Shaping a minibinder against a DUF985 domain-containing protein

This site on a DUF985 domain-containing protein from Actinomycetes poses a mixed chemical problem. Prolines and aromatic rings lie among arginines, an aspartate and exposed backbone, so a binder has to cover nonpolar surface without stranding polar groups away from water.

The target sequence is: MNSHESDEQDGTATAEALAAHFSLTPLPREGGRFRRLWAGPPRADGRPEGTAIVMLLTASPDDYSALHRLPSDEIWHHYLGDPLHLLLLHPDGTATTPVLGPDVLGAGQHVQLTVPAGTWMGARVAPGGAWTLFGCTMAPGYTDAGYEHGDAEALARAHPRHAATIRELGR

The starting 72-residue minibinder is: EIKVKKLYIILRDKEGNIKKEDLLPNFGIEGKVITEDDKSKLKEYIEYYEKKGYKVSFVIEDEKGNRYFLEV

Predicted complex (target, then binder):
């Protein structure tokens, strides 16, 4: 019984089992489901010394990391599942499209990818994939005050070569 | 003033099924009083789940285990 429907249902069941295992909850603005598994002690300014989250994205049309920007570097880590396609809009006006995933030597995927502070970032499970479990770490740690949600129309106007992808990663 | 030990979101679907999730790990406010900024973040959860057809309420639990509905 190796039907295409059966494989998709198995992928969905696995993703939901992972979400339950980690007690993942949604990020209403960014998208996806996550849990903060670690936060270091607070600094004098109140930010944690560092934070680490686990996060899940699936192939569902709504289930992507919407374009956003952070004031500190964020490191993305591939853990399990399918590759994850990122769009990075850099402060110098350039754009890159790295892939987070395990195929380092063949496809040039990244198992660990640093997104520098001030870079707009968004992500979606690779075409044909079902789900990606990954991590994000920051030092200094994440705070809601640092989160900047992307204006997809403004970003699309600023980056016309990537406008369609920017709109698909808008929320 | 209630110092938060647990922060539950309660989701009721149209069929009356209830789901409960602890959001506190994602807020970083253990041992603190809920602020207006925290309530603004909770309103984002309301919008998110109402679009999916849920009715949403919030419950906080203090260090003594007393539970209170949180008006958002």
């Amino acid at each position: 019984m190796n039907s295409h429907e059966s494989d998709e249902q198995d992928g969905t069941a696995t993703a939901e089992a992972l979400a339950a295992h980690f007690s993942l909850t949604p990020l209403p603005r960014e998208g996806g489901r996550f849990r903060r598994l670690w936060a270091g002690p607070p600094r004098a300014d109140g930010r944690p010394e560092g934070t680490a989250i686990v996060m899940l994205l699936t192939a569902s049309p709504d289930d992507y990391s919407a374009l956003h920007r952070l004031p500190s570097d964020e490191i993305w880590h591939h853990y399990l599942g399918d590759p994850l396609h990122l769009l990075l809009l850099h402060p110098d006006g350039t754009a890159t499209t790295p892939v987070l995933g395990p195929d380092v030597l063949g496809a040039g995927q990244h198992v660990q990818l640093t997104v520098p502070a001030g870079t707009w970032m968004g992500a979606r499970v690779a075409p044909g994939g079902a789900w990606t479990l990954f991590g994000c770490t920051m030092a200094p740690g994440y705070t809601d005050a640092g989160y900047e949600h992307g204006d997809a129309e403004a970003l699309a106007r600023a980056h016309p070569r990537h406008a369609a992808t920017i709109r698909e990663l808008g929320r | 003033e209630i110092k938060v030990k647990k922060l539950y979101i309660i989701l009721r679907d149209k069929e009356g099924n209830i789901k409960k999730e602890d959001l506190l790990p994602n807020f970083g406010i253990e041992g603190k009083v809920i602020t207006e900024d925290d309530k603004s973040k909770l309103k984002e959860y309301i919008e998110y789940y109402e679009k999916k057809g849920y009715k949403v309420s919030f419950v906080i639990e203090d260090e003594k285990g007393n539970r209170y509905f949180l008006e958002v």

All structures here, and all judgments of whether binding rises or falls, are computed rather than measured. Each trial mutates the best design so far, called the parent sequence.

Trial 1. After N26I, Y45F and Y48V, the binder is predicted to hold the target far more loosely than the parent sequence does. In the parent, loop residue Asn26 hydrogen-bonds to the target's Thr25 and Arg36 backbone and lies against its Phe34. On helix 1, Tyr45 and Tyr48 cover target Pro26 and Pro28, and Tyr45 also bonds to the Pro26 backbone. The variant has no reliable placement, plausibly because it gives up two hydrogen-bonding groups and a broad ring at once.

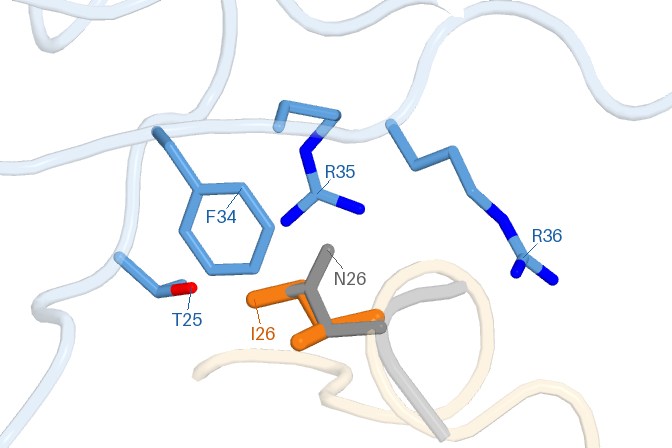
N26I overlaid on the parent pose near target Thr25, Phe34 and Arg36, with the old side chain gray, the new one orange and target residues blue. Dashes in these pictures mark polar contacts in a single prediction; the text counts only contacts that most of the models share.

Trial 2. G28D, K41L and Y45D together bring a probable large impairment in modelled binding, with no dependable pose. Leucine cannot keep the salt bridge from binder Lys41 to target Asp144, and Y45D puts a charge where a ring covered prolines. Loop residue Gly28 only grazes target Arg36, but its share of the damage cannot be separated out.

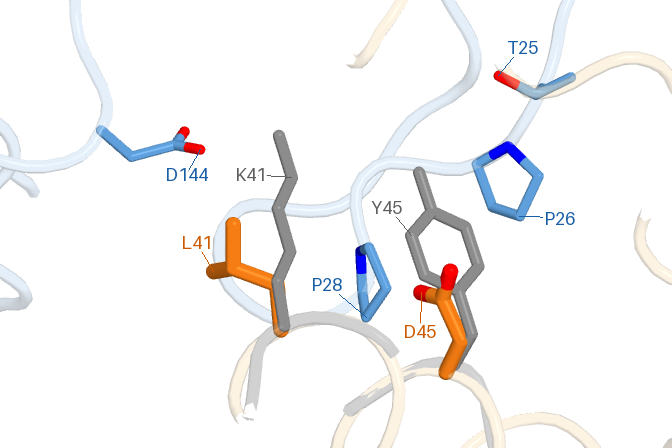
Y45D and K41L overlaid on the parent pose near target Pro26, Pro28 and Asp144.

Trial 3. Taken as a set, E44D, Y45E and Y49P appear to disfavor predicted binding heavily. In the parent, Glu44 rests against target Pro28 and Arg29, and Tyr49 against target Pro26. The variant cannot be placed with confidence. Losing the Tyr45 ring may contribute, as may proline's tendency to disrupt a helix.

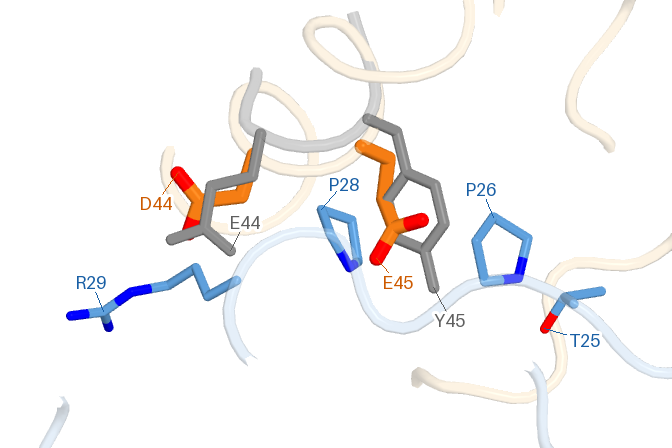
Y45E and E44D overlaid on the parent pose near target Pro26, Pro28 and Arg29.

Trial 4. For S40H and K41F, the predicted call is enhanced binding. Ser40 has no steady partner, whereas His40 hydrogen-bonds to target Asp144. Phe41 gives up the lysine's salt bridge but reaches target Leu27, Pro28 and Phe34 while still touching Asp144. Binder Asp37 also gains contact with target Thr143 and a bond to the Asp144 backbone. The pair seems to divide the work, with one ring covering nonpolar surface and the other serving the carboxylate, though neither is tested alone. Both mutations carry forward.

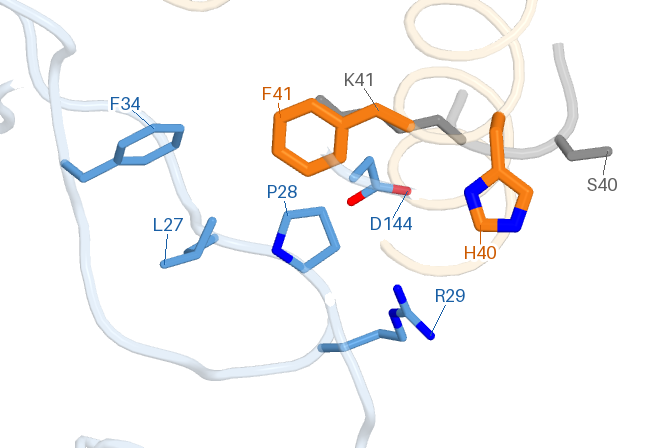
K41F and S40H with target Leu27, Pro28, Phe34 and Asp144.

Trial 5. Relative to the parent sequence, E21D, F27Y and F41L weaken the computed association. Leu41 only brushes target Asp144 and misses the nonpolar patch, and binder Asp37 loses its new contacts. Tyr27 lacks the backbone hydrogen bond that Phe27 makes to target Arg36, while strand position 21 stays marginal. Leucine may be too small here, although the loop change could matter too.

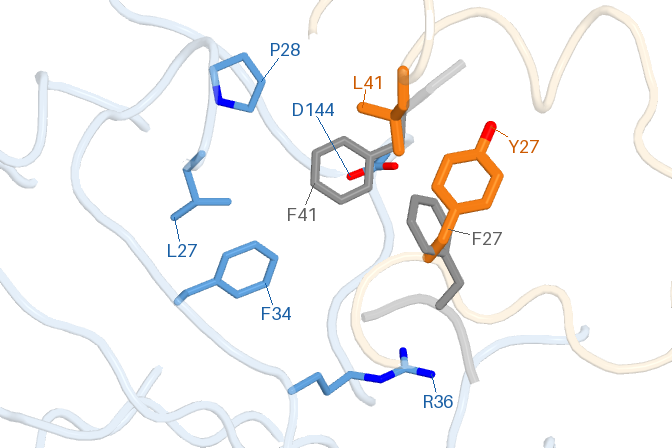
F41L and F27Y with target Leu27, Phe34, Arg36 and Asp144.

Trial 6. After D37I and Y49W, the binder is expected to grip far more loosely, and no trustworthy pose emerges. The parent's Asp37, on helix 1, hydrogen-bonds to the backbone of target Asp144 and Ala145, which an isoleucine side chain cannot do. Binder Tyr49 now only skims target Pro26, but a bulkier tryptophan could still be disruptive.

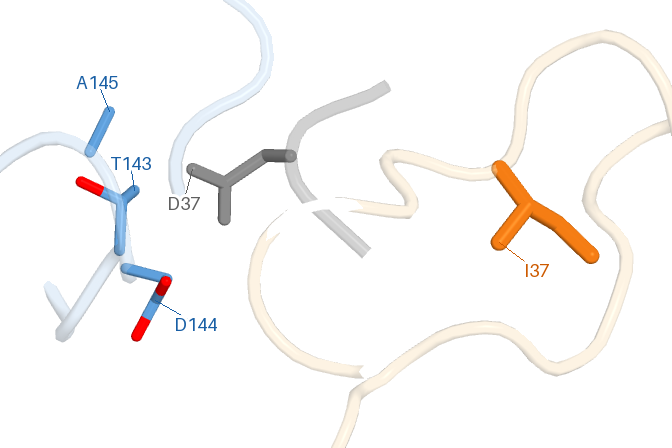
D37I overlaid on the parent pose near target Thr143, Asp144 and Ala145.

Trial 7. F27A with E44W gives a probable severe impairment in computed binding, leaving the pose uncertain. In the parent, Glu44 forms a salt bridge with target Arg29, and tryptophan replaces that charge with bulk. Binder Phe27 bonds to the target through its backbone, so any cost of alanine may be indirect, perhaps through loop shape.

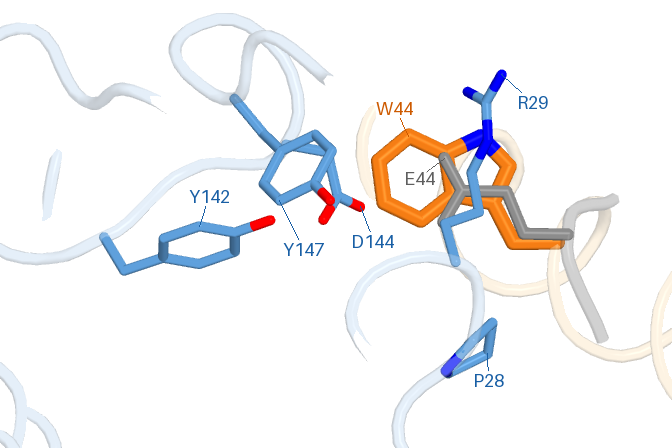
E44W with target Pro28, Arg29, Tyr142 and Asp144.

Trial 8. Taken together, E21D and D22Q appear to disfavor modelled binding. Both sit on strand 2. Position 21 loses its faint contact with target Ser23, Leu24 and Thr25, and position 22 has no steady partner before or after. The contacts do not readily explain this result.

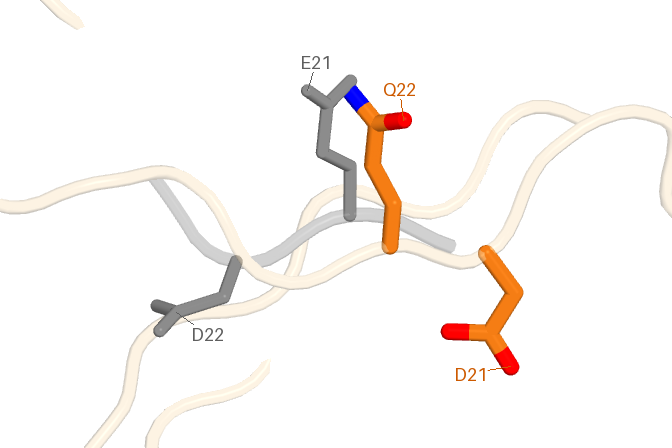
E21D and D22Q, with the parent binder overlaid on the variant's pose and no target residue close enough to draw.

Trial 9. For P25I, F27V and Y49A, the predicted call is greatly reduced binding, without a credible placement. The parent's Pro25 leans on target Arg35 and, with Phe27, flanks Asn26. Replacing a rigid proline and adding two beta-branched residues may reshape this loop, though the loss of the Tyr49 ring is another candidate.

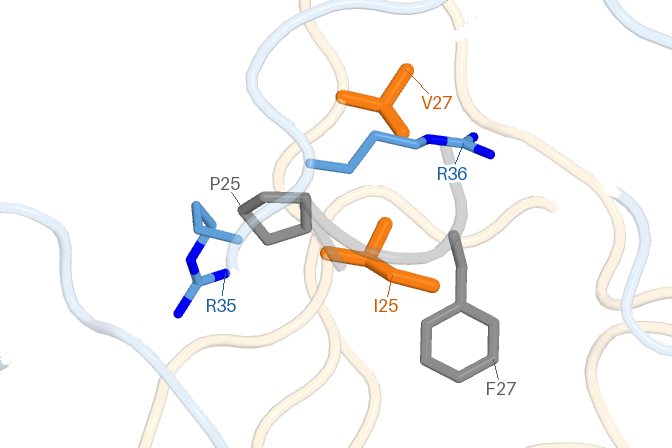
P25I and F27V overlaid on the parent pose near target Arg35 and Arg36.

Trial 10. Relative to the parent sequence, K32Q, E44D and V56A strengthen the predicted association. Like glutamate, Asp44 touches target Pro28, pairs with Arg29 and sits near the like charge of Asp144. Loop position 32 and strand position 56 have no steady target contact in either form, while binder Phe41 gains a backbone hydrogen bond to target Asp144. The shorter acid may let the helix settle better, but no single mutation can be credited. Its tolerance here does suggest that the other mutations drive the loss in trial 3. All three carry forward.

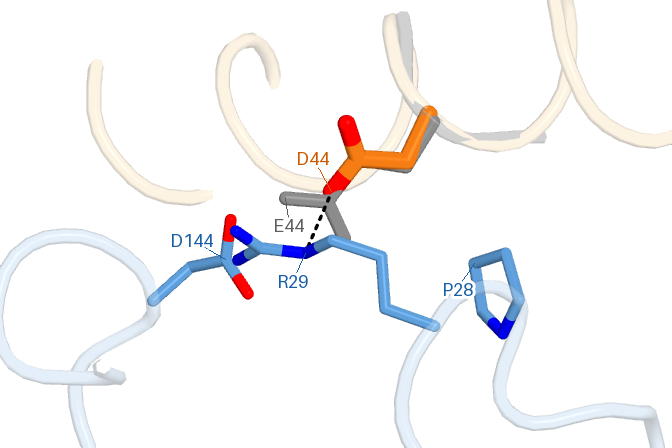
E44D with target Pro28, Arg29 and Asp144.

Trial 11. After N26F, D44E and Y48I, the modelled hold on the target is far looser, and the pose is unresolved. Glutamate at 44 already supports an interface in earlier parents, so suspicion falls on the other two mutations. As in trial 1, they remove the hydrogen-bonding amide of Asn26 and the Tyr48 ring that covers the target's prolines.

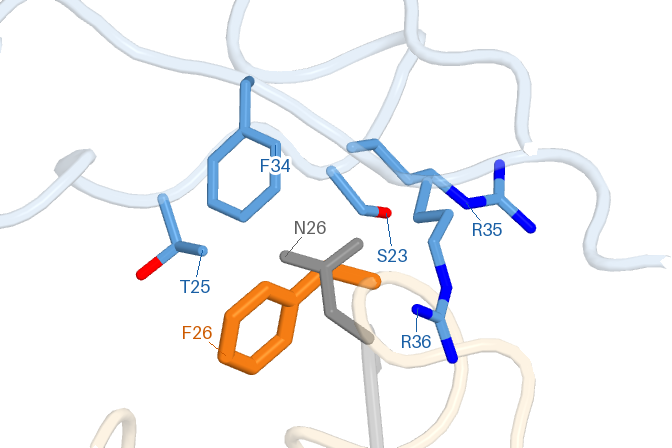
N26F with target Thr25, Phe34, Arg35 and Arg36.

Trial 12. F41H, D44R and Y49L amount to a probable large impairment in predicted binding, with no reliable pose. Arginine would face target Arg29 with a like charge where the parent has a salt bridge. Histidine offers the nonpolar patch a smaller, more polar ring than Phe41. Either could be costly, and the peripheral change at 49 may add to it.

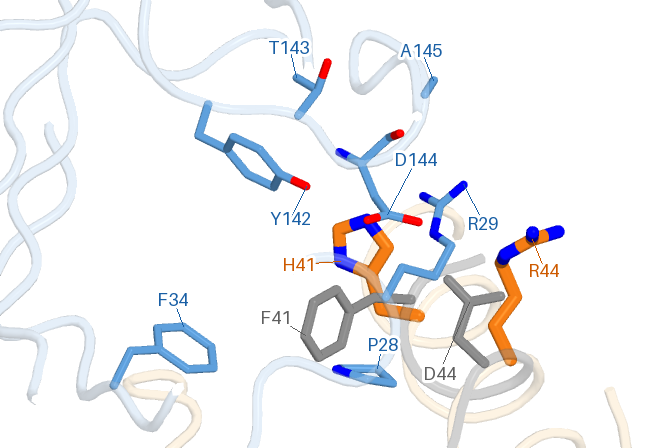
F41H and D44R overlaid on the parent pose near target Pro28, Arg29, Phe34 and Asp144.

Trial 13. As a group, N26Y, D44M and Y49H appear strongly unfavorable to computed binding, and the binder finds no convincing position. Methionine cannot form the salt bridge to target Arg29. Tyrosine can hydrogen-bond, but its hydroxyl probably lies too far out to replace the compact amide of Asn26.

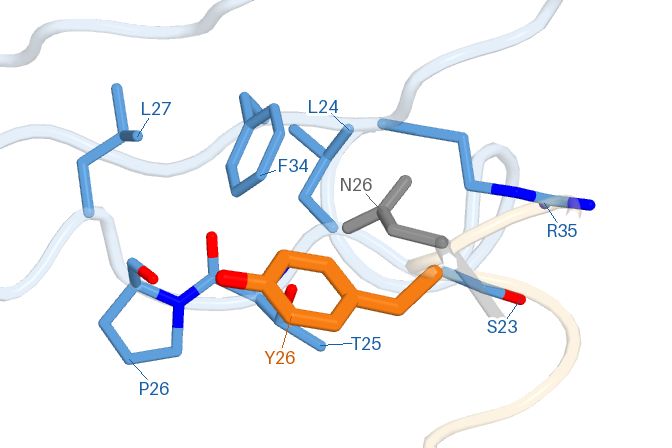
N26Y overlaid on the parent pose near target Thr25, Phe34 and Arg35.

Trial 14. For I29L, D37E and Y49H, the predicted call is sharply reduced binding, with the placement in doubt. The parent's Ile29 and Tyr49 only graze target Arg36 and Pro26, respectively. Glutamate keeps the charge of Asp37, but its extra methylene may misalign the bonds to the target backbone. Hydrogen bonds depend on geometry, so even a conservative swap can matter, although this one is not isolated.

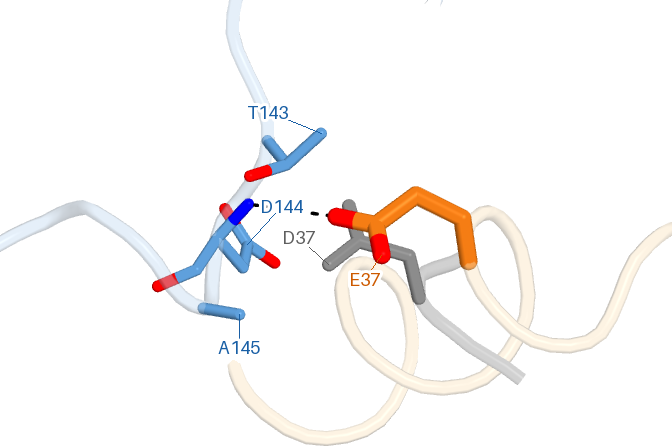
D37E with target Thr143, Asp144 and Ala145.

Trial 15. Relative to the parent sequence, P25F, D37E and F41W greatly weaken the modelled association, and no firm pose results. All three enlarge a residue already in contact with the target. Tryptophan may overfill the space beside target Phe34, but the longer acid and the loss of proline against target Arg35 are equally plausible causes.

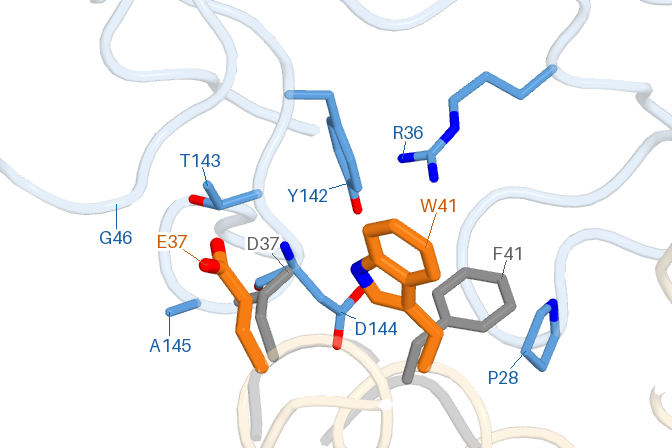
F41W and D37E overlaid on the parent pose near target Pro28, Tyr142, Thr143 and Asp144.

Trial 16. After L23E, I29K and V33P, the binder is predicted to hold the target more tightly than the parent sequence does. Strand position 23 still only brushes target Thr25, loop position 29 shifts its light touch from target Arg36 to Ala39, and loop position 33 remains without a steady partner. Binder Asn26 gains a bond to the target's Phe34 backbone, while Phe41 loses its packing against target Pro28, and Tyr45 against target Pro26. A subtly repositioned loop is possible, but the contacts do not single out a cause. All three mutations are kept.

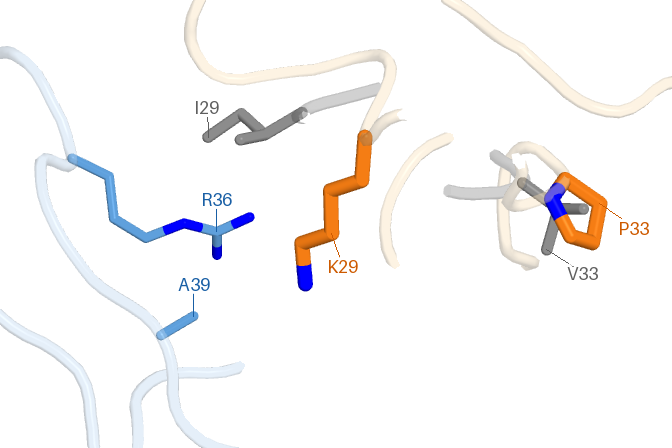
I29K and V33P with target Arg36 and Ala39.

The best design overall comes from trial 16 and is predicted to bind far better than the start. It carries L23E, I29K, K32Q, V33P, S40H, K41F, E44D and V56A.

Its sequence is: EIKVKKLYIILRDKEGNIKKEDELPNFGKEGQPITEDDKHFLKDYIEYYEKKGYKASFVIEDEKGNRYFLEV

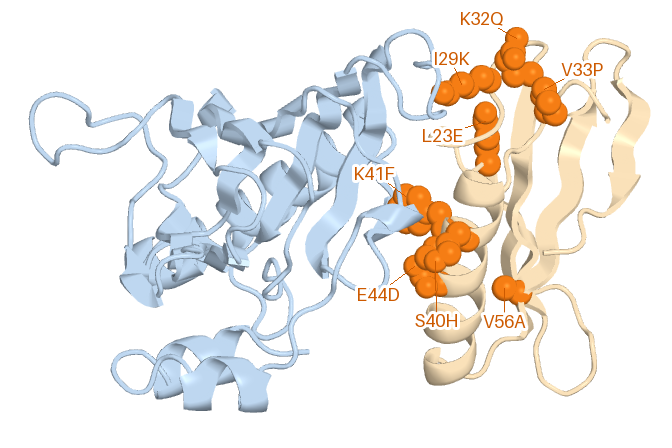
The final complex, with the target pale blue, the binder pale orange and side chains that differ from the start as orange spheres.

The predictions favor a binder that meets this target with a loop and one helix face. In the loop, they favor Pro25 against target Arg35 and a small amide at 26, bonding to target Thr25 and the backbone of Phe34 and Arg36. On the helix, they favor a short acid at 37 for the backbone of target Asp144 and Ala145, histidine at 40 for target Asp144, and phenylalanine at 41 against target Leu27, Phe34 and Tyr142. An acid at 44 pairs with target Arg29, and tyrosines at 45 and 48 engage target Pro26 and Pro28.

Because every trial combines mutations, the cautions are inferences. The predictions argue against nonpolar or bulky residues at 26, a longer or nonpolar side chain at 37, and replacing Phe41 with leucine, histidine or tryptophan. They also discourage removing the acid at 44, the proline at 25, or the existing aromatic side chains at 27, 45, 48 and 49.